The target was a DUF3887 domain-containing protein from Corynebacterium.

Target sequence: MDQIRQAALELERAHKNLEVAVTAERARGRSWADIGRTLGVSRQAAFKRFGKINTPEGDTLMPRPVHHLKQTAQRFFTLVSEGQEDLAMAMLNPNVREELNWDVISQVWQTCLEEAGTLEHFSDTFITHPQGTSAIAQAGEPEQILGTAVVVTTLEQEAGSTTGRIAFDGDDLITGILYLNPEAPLDPLPF

Starting antibody Fv, with heavy (HC) and light (LC) chains each numbered sequentially: VH: QVQLQETGGGLVQPGASMKLSCKASGFTYSNQNSYWVRQRPGQGLEWVAWINLRNGKTDYNDKVKGRATITRDTSSNTAYLQMSSLTSEDTAVYYCARPYKLSEYWGQGTTVTVSS VL: DIVLTQTPLTLPVSPGQRATISCRASQSLYKYGINRLQWYQQKPGQPPKLLVYWANRLASGVPARFSGSGSGTDFTLTIHPVEPEDFATYFCQQRYSRPYTFGGGTKLEIK

Predicted complex (target, then binder):
């Protein structure tokens, strides 16, 4: 009885340790194919066993590299400024496209355009978690994020500036867009 | 009623310094860029310096870089252009300007004459 | 720095005629969907007045006889018909990158 219980506890501890190790390797950018090869299983089997980390929303979340999202966010703002409806909307998660439709996005941009002029360039672009408001350049930006990643940038315009924030889901699709007056209070932010 | 007014022009000797002011009224405070343009006698327009009035970032024409400083006083809605080591080539009418709501507002100008 | 070349330097016209002023940039002024070229009018003893922004948009209060056209490196200001109050000096300015340089000017004169 006691030896069976001890063996069961050791097995459970080993499974938990393996889950932690796989999660760490995914955070370092290791592919499921690499993890599968290490474990002696297929890519699909490794993903099926370890690939699902549920959110409160029920979505599957994976740690992933996020550095490329800086350019992705800047591309989105650029496409909006150029009136490229189809290309801009393709970057959104389909589940938000009814609420974040082109008429809404283009009207918000039109207001920014009327206040501060056309987009000239981007500055002070950084990646953070929801409600993050500061560049973390001294500590380094996160290389990997589990779940929602937020890109913050400054849209430098002819007459002034606008703060842009874009929320990306775990599949790097846009789920939220904010154009903020740089002087507006930052609390509370929806993301 | 959006208005800009420059002050601080006059006669200065070569090698001296000057400080020009641009007082603004009728603008909403936030999210504004401001710049200085000069015009030498009988000549065209030359962009001189720029400031973002919210965060204090600046940029300068190469001809004045190193001897010009643009600053702001947000409490009085005033921007300043300071220049040192003046030469006869700095003799001009100096205008301040602000792009604002798909338009652009200019002051009347202030004349700086650099002569011994 | 981006160089803007205006032609002609002096343009004699009679009231009622068409005036055409050219501005050529040393590089394309197209960025983020906008041709970043502005036109100004200046009368003696006055500051410049914005006429056209983004190459082809009239500033508020500017009469419809003014129009801007062009893209990339080649831009045109057209006045038709020329009115007596239009005799002034006209400047183009690029807003592509700082320093925001001006053209040398075109003086519109009564013929």
């Amino acid at each position: 009885m006691d030896q069976i219980r001890q063996a069961a506890l050791e097995l459970e501890r080993a499974h938990k340790n393996l889950e932690v190790a796989v999660t760490a390797e995914r955070a370092r950018g290791r592919s499921w194919a690499d993890i599968g090869r290490t474990l002696g299983v297929s890519r699909q089997a490794a993903f099926k066993r370890f690939g699902k980390i549920n959110t409160p929303e029920g979505d599957t979340l994976m740690p992933r590299p996020v550095h490329h999202l800086k350019q992705t966010a800047q591309r989105f703002f650029t496409l909006v400024s150029e009136g490229q409806e189809d290309l801009a909307m393709a970057m959104l998660n389909p589940n938000v496209r009814e609420e974040l439709n082109w008429d809404v996005i283009s009207q918000v941009w039109q207001t920014c355009l009327e206040e501060a002029g056309t987009l000239e360039h981007f500055s002070d672009t950084f990646i953070t978690h929801p409600q993050g408001t500061s560049a973390i350049a001294q500590a380094g930006e996160p290389e990997q994020i589990l779940g929602t990643a937020v890109v913050v940038t400054t849209l430098e315009q002819e007459a002034g500036s606008t703060t842009g924030r874009i929320a990306f889901d775990g599949d790097d699709l846009i789920t939220g867009i904010l154009y903020l007056n740089p002087e507006a209070p930052l609390d509370p932010l929806p993301f | 009623q959006v208005q800009l007014q420059e002050t601080g022009g006059g006669l200065v000797q070569p090698g001296a310094s000057m400080k020009l002011s641009c007082k603004a009224s009728g603008f909403t405070y936030s999210n504004q860029n401001s710049y200085w343009v000069r015009q030498r006698p009988g000549q065209g327009l030359e962009w001189v310096a720029w400031i973002n009035l919210r965060n204090g970032k600046t940029d300068y024409n190469d001809k004045v870089k190193g001897r010009a400083t643009i600053t702001r006083d947000t409490s009085s809605n005033t921007a300043y252009l300071q220049m040192s080591s003046l030469t006869s080539e700095d003799t001009a009418v100096y205008y301040c300007a602000r792009p604002y709501k798909l338009s652009e507002y200019w002051g009347q100008g202030t004349t700086v004459t650099v002569s011994s | 720095d981006i160089v803007l070349t205006q032609t002609p330097l002096t343009l004699p016209v009679s009231p009622g005629q068409r005036a055409t002023i050219s501005c050529r940039a040393s590089q394309s002024l197209y960025k983020y969907g906008i041709n970043r070229l502005q036109w100004y009018q200046q009368k003696p003893g006055q500051p410049p007045k914005l006429l056209v922004y983004w190459a082809n948009r009239l500033a508020s209060g500017v009469p419809a006889r003014f129009s801007g056209s062009g893209s990339g490196t080649d831009f045109t200001l057209t006045i038709h018909p020329v009115e007596p109050e239009d005799f002034a000096t006209y400047f183009c300015q690029q807003r592509y990158s700082r320093p925001y340089t001006f053209g040398g000017g075109t003086k519109l004169e009564i013929k």

All structures and effects described here were model-based predictions, untested by experiment.

The first step combined HC Q32Y/LC R36F. HC Q32, in CDR-H1, grazed target A159 and G160, while LC R36, in CDR-L1, hydrogen-bonded to target T118 and the L119 backbone. The pair was predicted to be strongly deleterious, and no reliable pose emerged. Phenylalanine could not supply arginine's hydrogen bonds, a plausible cost, although the bulkier tyrosine may also have contributed.

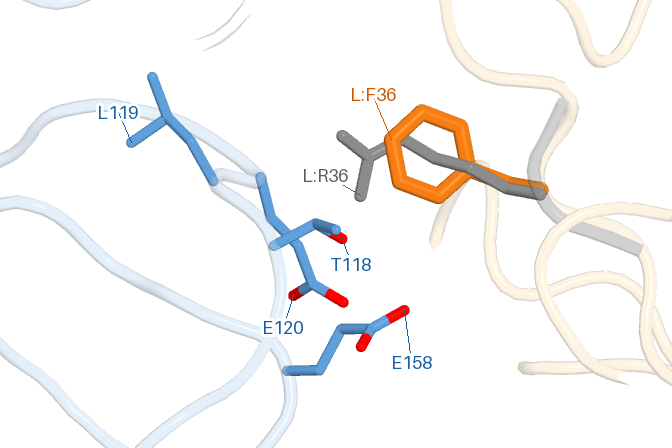
LC R36F laid onto the earlier pose near target T118, L119 and E120, with the old side chain gray, the new one orange and target residues blue. Throughout, dashed lines are the polar contacts of just the one model drawn; a bond that most other predictions lack is treated as absent in the text.

HC P99F/LC R95K altered both CDR3 loops. HC P99 rested on target A159, and LC R95 only brushed target E120 and E158. Predicted affinity increased greatly, making this the running best. HC F99 spread across target A116, G117, E158 and A159, and LC K95 formed a salt bridge with E158. The ring probably found room against these small residues while the lysine complemented the acid, but their shares could not be separated. Elsewhere, the LC Y32 backbone gained a hydrogen bond to target S81, and HC E104 came close to the like-charged E158.

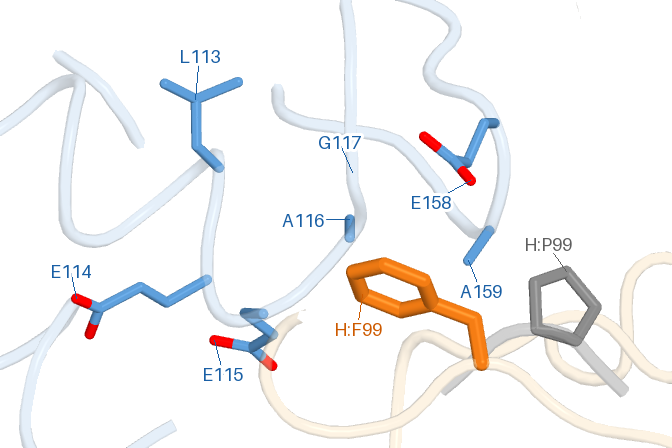
HC P99F beside target A116, G117, E158 and A159.

LC G33E replaced a CDR-L1 glycine lying at the fringe of target S81 and E82. The variant scored far below the running best. The new glutamate pressed against target E82, and neighboring LC Y32 lost its bond to S81. Charge repulsion was a likely cause, perhaps compounded by the loss of glycine's backbone freedom.

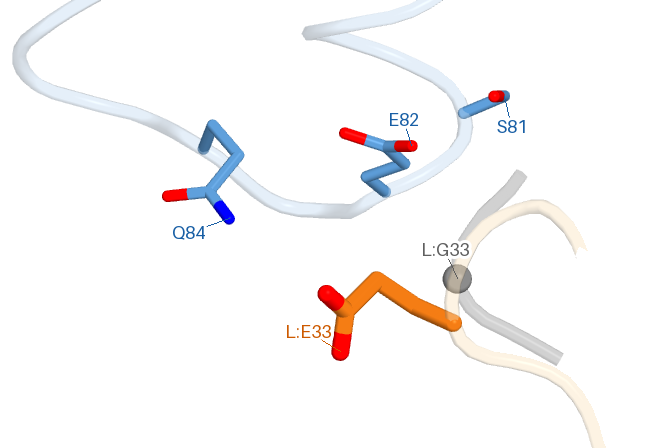
LC G33E beside target S81, E82 and Q84.

Next came LC Y32K/R36W. LC Y32 lay against target T78, L119, E120 and F122 and bonded to S81, while LC R36 held T118 and the L119 backbone. This variant was expected to be a much weaker binder and could not be placed with confidence. Removing both a broad aromatic surface and a hydrogen-bond donor probably deprived CDR-L1 of its main supports.

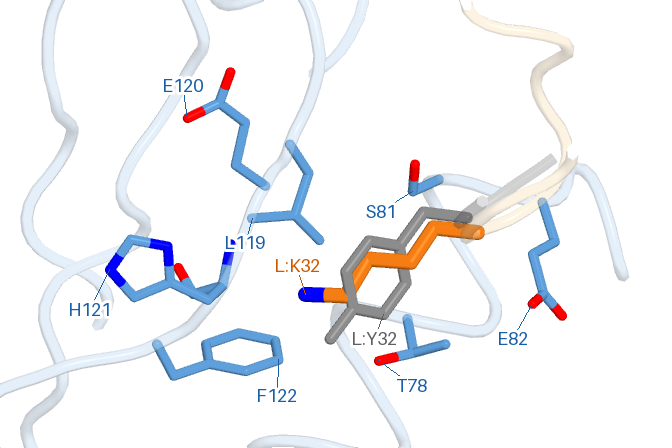
LC Y32K laid onto the earlier pose among target T78, S81, L119, E120 and F122.

LC K31S shortened a CDR-L1 lysine that made only glancing contact with target E120. Predicted affinity decreased sharply, and the pose became uncertain. So sparse a contact did not explain the result, though longer-range attraction between lysine and this acidic surface may have mattered.

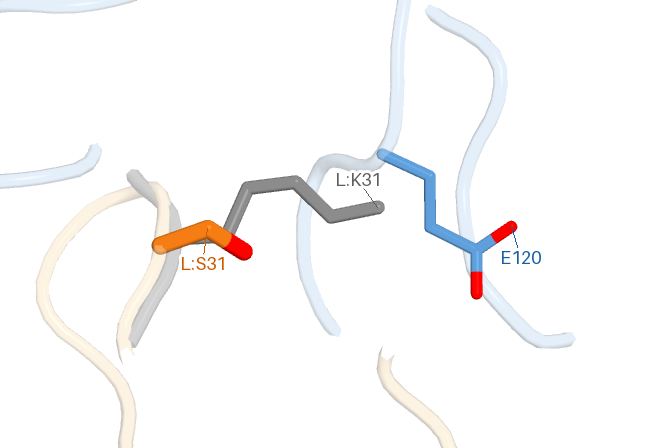
LC K31S near target E120.

LC Y32F removed just the hydroxyl from the ring that covered target T78, L119, E120 and F122. The swap was predicted to be deleterious. Phenylalanine kept those contacts and added target H121, but the hydrogen bond to S81 disappeared. Since that bond came from the binder's backbone, the hydroxyl may have helped indirectly, by positioning the ring and its loop.

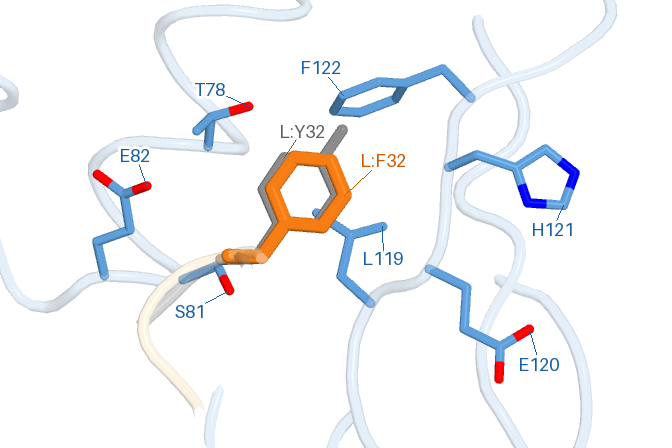
LC Y32F among target T78, S81, L119, E120, H121 and F122.

In CDR-L3, LC R98N/Y100N changed an arginine that skimmed target E120 and a tyrosine that hydrogen-bonded to it. The variant was predicted to bind far worse, with no dependable pose. Asparagine was probably too short to replace the tyrosine's bond, and a positive charge near the acid was also gone. Either loss could have dominated.

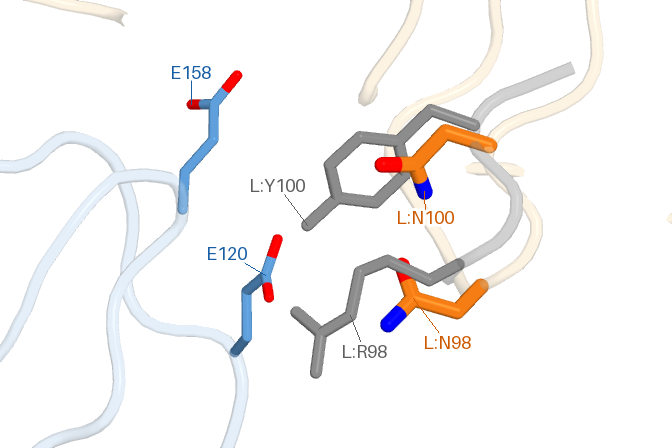
LC R98N/Y100N near target E120 and E158.

LC Y32H/R36S revisited the ring over target T78, L119, E120 and F122 and the arginine bonded to T118 and L119. It scored far below the running best and yielded no trustworthy complex. Histidine offered a smaller, more polar ring and serine much less reach, so both sets of contacts may have suffered.

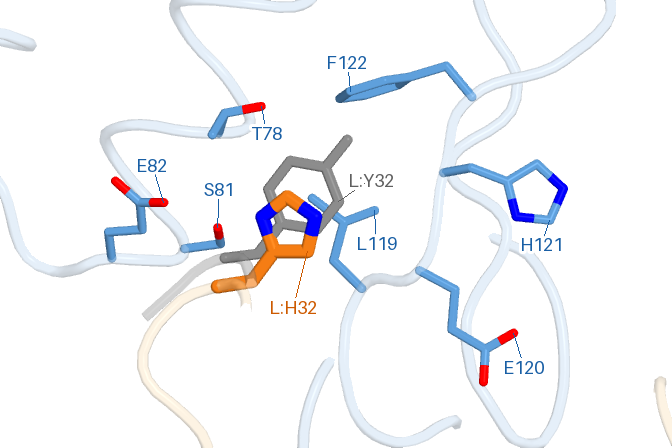
LC Y32H among target T78, S81, L119, E120 and F122.

The following step was HC R54L/F99W. HC R54, in CDR-H2, formed a salt bridge with target E183, and HC F99 covered target A116, G117, E158 and A159. Predicted affinity decreased. Leucine touched target P182 and E183 without pairing charges, and tryptophan retained only G117 and A159. The lost salt bridge, a poorer fit of the larger ring, or both could have been responsible.

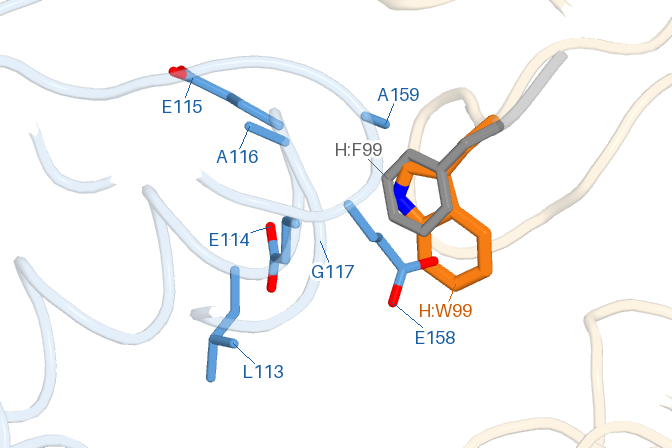
HC F99W beside target A116, G117, E158 and A159.

HC Q32P placed proline in CDR-H1, where glutamine had scarcely reached target A159. The swap was predicted to be beneficial and was carried forward into the running best. Proline settled against target G160. HC N31 traded its hydrogen bond to the target S161 backbone for one to the E115 backbone, and HC K101 regained a salt bridge with E115 seen in the starting design. Proline's restricted backbone may have favored a loop shape better suited to this surface.

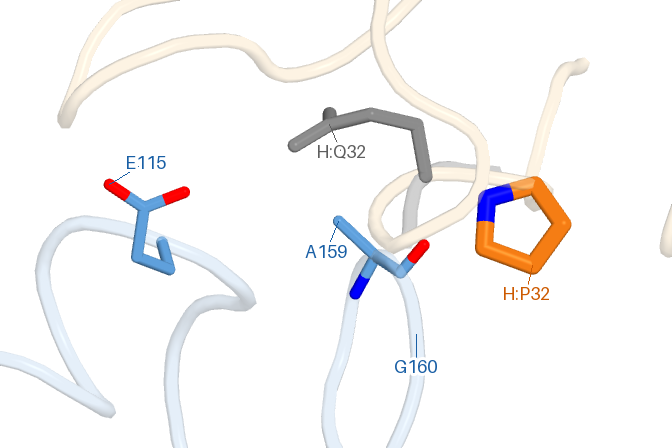
HC Q32P near target E115, A159 and G160.

HC R54Y changed, on its own, the arginine paired with target E183. The result was expected to be a weaker binder. Tyrosine made only marginal contact with E183. Both leucine and tyrosine had now removed this salt bridge in lower-scoring variants, suggesting that the positive charge was useful.

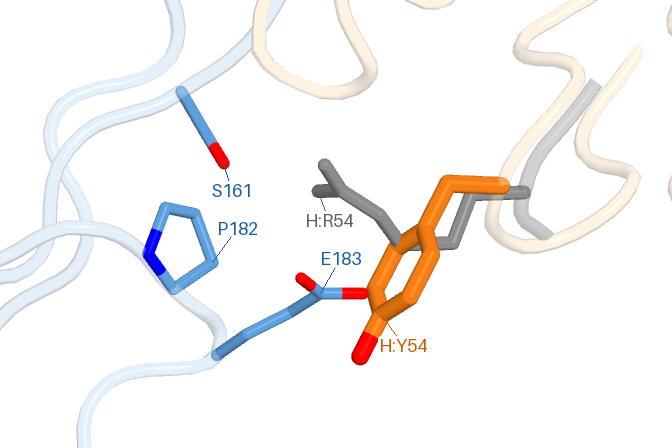
HC R54Y near target S161, P182 and E183.

HC N31T/N33H altered two CDR-H1 asparagines. HC N31 bonded to the target E115 backbone, while HC N33 bonded to the backbones of target E158 and A159 and leaned on A159. The pair was predicted to be neutral and was not retained. Threonine exchanged its position's hydrogen bond for contact with A159. Histidine preserved both bonds and lay against E158, A159 and G160, so gains and losses may have balanced.

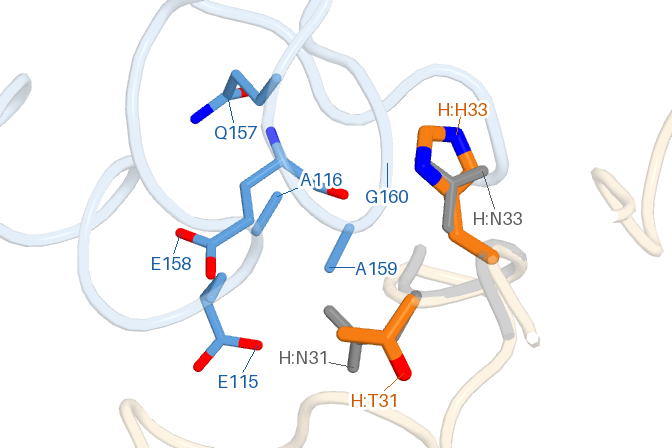
HC N31T/N33H near target E115, E158, A159 and G160.

HC N33H/S103M joined the same swap at target E158 and A159 with one at a CDR-H3 serine that had no lasting target contact. Predicted affinity was essentially unchanged, and the running best stood. Histidine again kept both bonds, and methionine found no steady partner. HC S30 gained a hydrogen bond to target E115 as HC N31 lost its own, plausibly an even exchange.

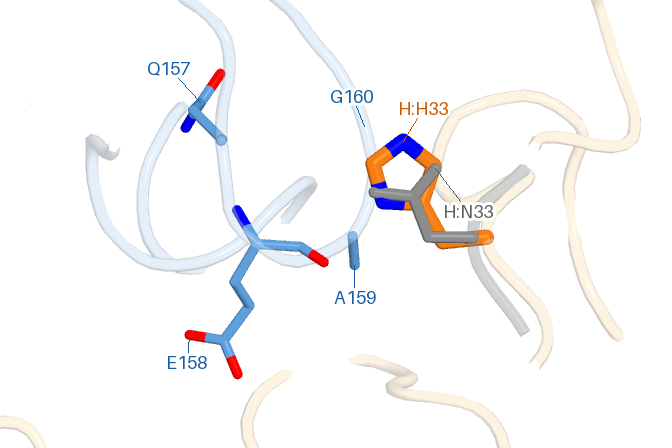
HC N33H beside target Q157, E158, A159 and G160.

HC N31T was then tried alone, replacing the asparagine bonded to the target E115 backbone. It scored about level with the running best and was not adopted. Threonine again rested on target A159, and LC I34 picked up contact with target L113. The asparagine's bond therefore appeared replaceable by modest packing.

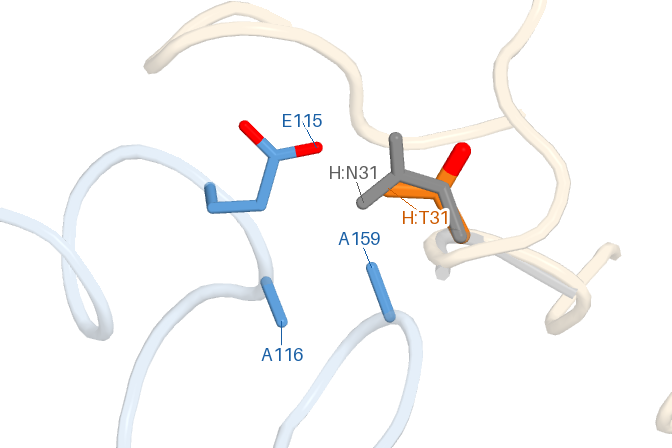
HC N31T near target E115, A116 and A159.

LC Y32K was also made singly, at the tyrosine that lay on target T78, L119 and E120 and bonded to S81. The variant was predicted to bind much worse and had no convincing pose. This swap was thus sufficient for a large loss even with LC R36 intact. Despite the nearby acids, a flexible cation apparently could not substitute for tyrosine's flat ring.

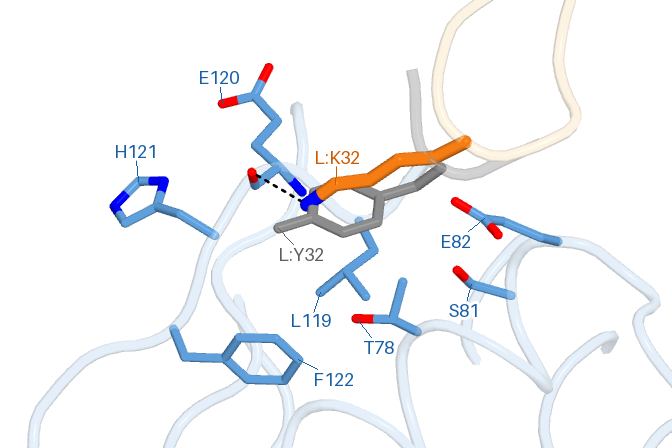
LC Y32K among target T78, S81, E82, L119 and E120.

HC N33H/Y100L combined the swap at the asparagine bonded to target E158 and A159 with one at a CDR-H3 tyrosine lacking any stable target contact. Predicted affinity decreased. Histidine kept the bond to E158 but lacked the backbone-to-backbone bond with A159, and leucine made no steady contact. Because histidine had been tolerated twice, suspicion fell on HC Y100L, which may have disturbed loop support, although it was never tested alone.

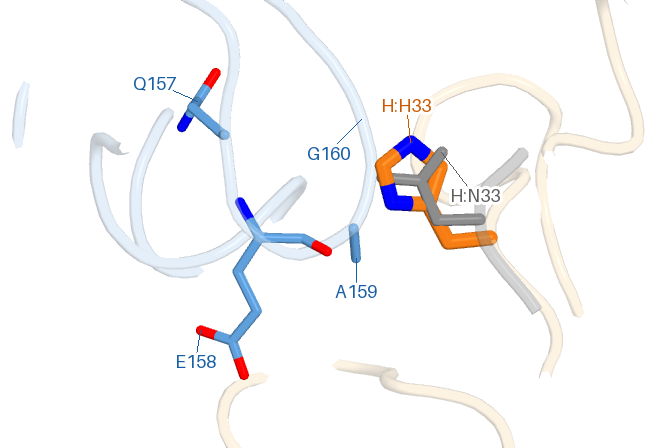
HC N33H beside target Q157, E158, A159 and G160.

The overall best design carried HC Q32P/P99F and LC R95K. It had a confidently modelled interface and was predicted to bind far better than the starting antibody.

Final sequence: VH: QVQLQETGGGLVQPGASMKLSCKASGFTYSNPNSYWVRQRPGQGLEWVAWINLRNGKTDYNDKVKGRATITRDTSSNTAYLQMSSLTSEDTAVYYCARFYKLSEYWGQGTTVTVSS VL: DIVLTQTPLTLPVSPGQRATISCRASQSLYKYGINRLQWYQQKPGQPPKLLVYWANRLASGVPARFSGSGSGTDFTLTIHPVEPEDFATYFCQQKYSRPYTFGGGTKLEIK

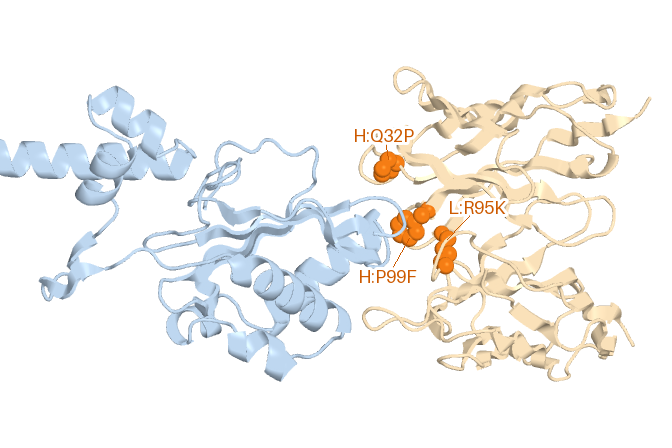
The whole final complex, with the target pale blue, the binder pale orange and side chains that differ from the start as orange spheres.

Overall, the predictions favored aromatic packing on the target's loops, surrounded by partners for its glutamates. Tyrosine at LC 32 suited target T78, L119 and E120 better than even phenylalanine. Phenylalanine at HC 99 covered A116, G117, E158 and A159, and proline at HC 32 fitted against G160. The favored design paired HC R54 with target E183, HC K101 with E115 and LC K95 with E158, and retained LC K31. Its hydrogen bonds included LC R36 to target T118 and L119, and LC Y100 to E120, although those two positions were only changed alongside others. HC 31 accepted asparagine or threonine, and HC 33 asparagine or histidine.

The predictions disfavored placing an acid beside target E82, replacing LC Y32, and removing the positive charge at LC 31 or HC 54. They also suggested caution with a larger ring at HC 99 and with residues such as HC Y100, which may have shaped the binding loops without steadily touching the target.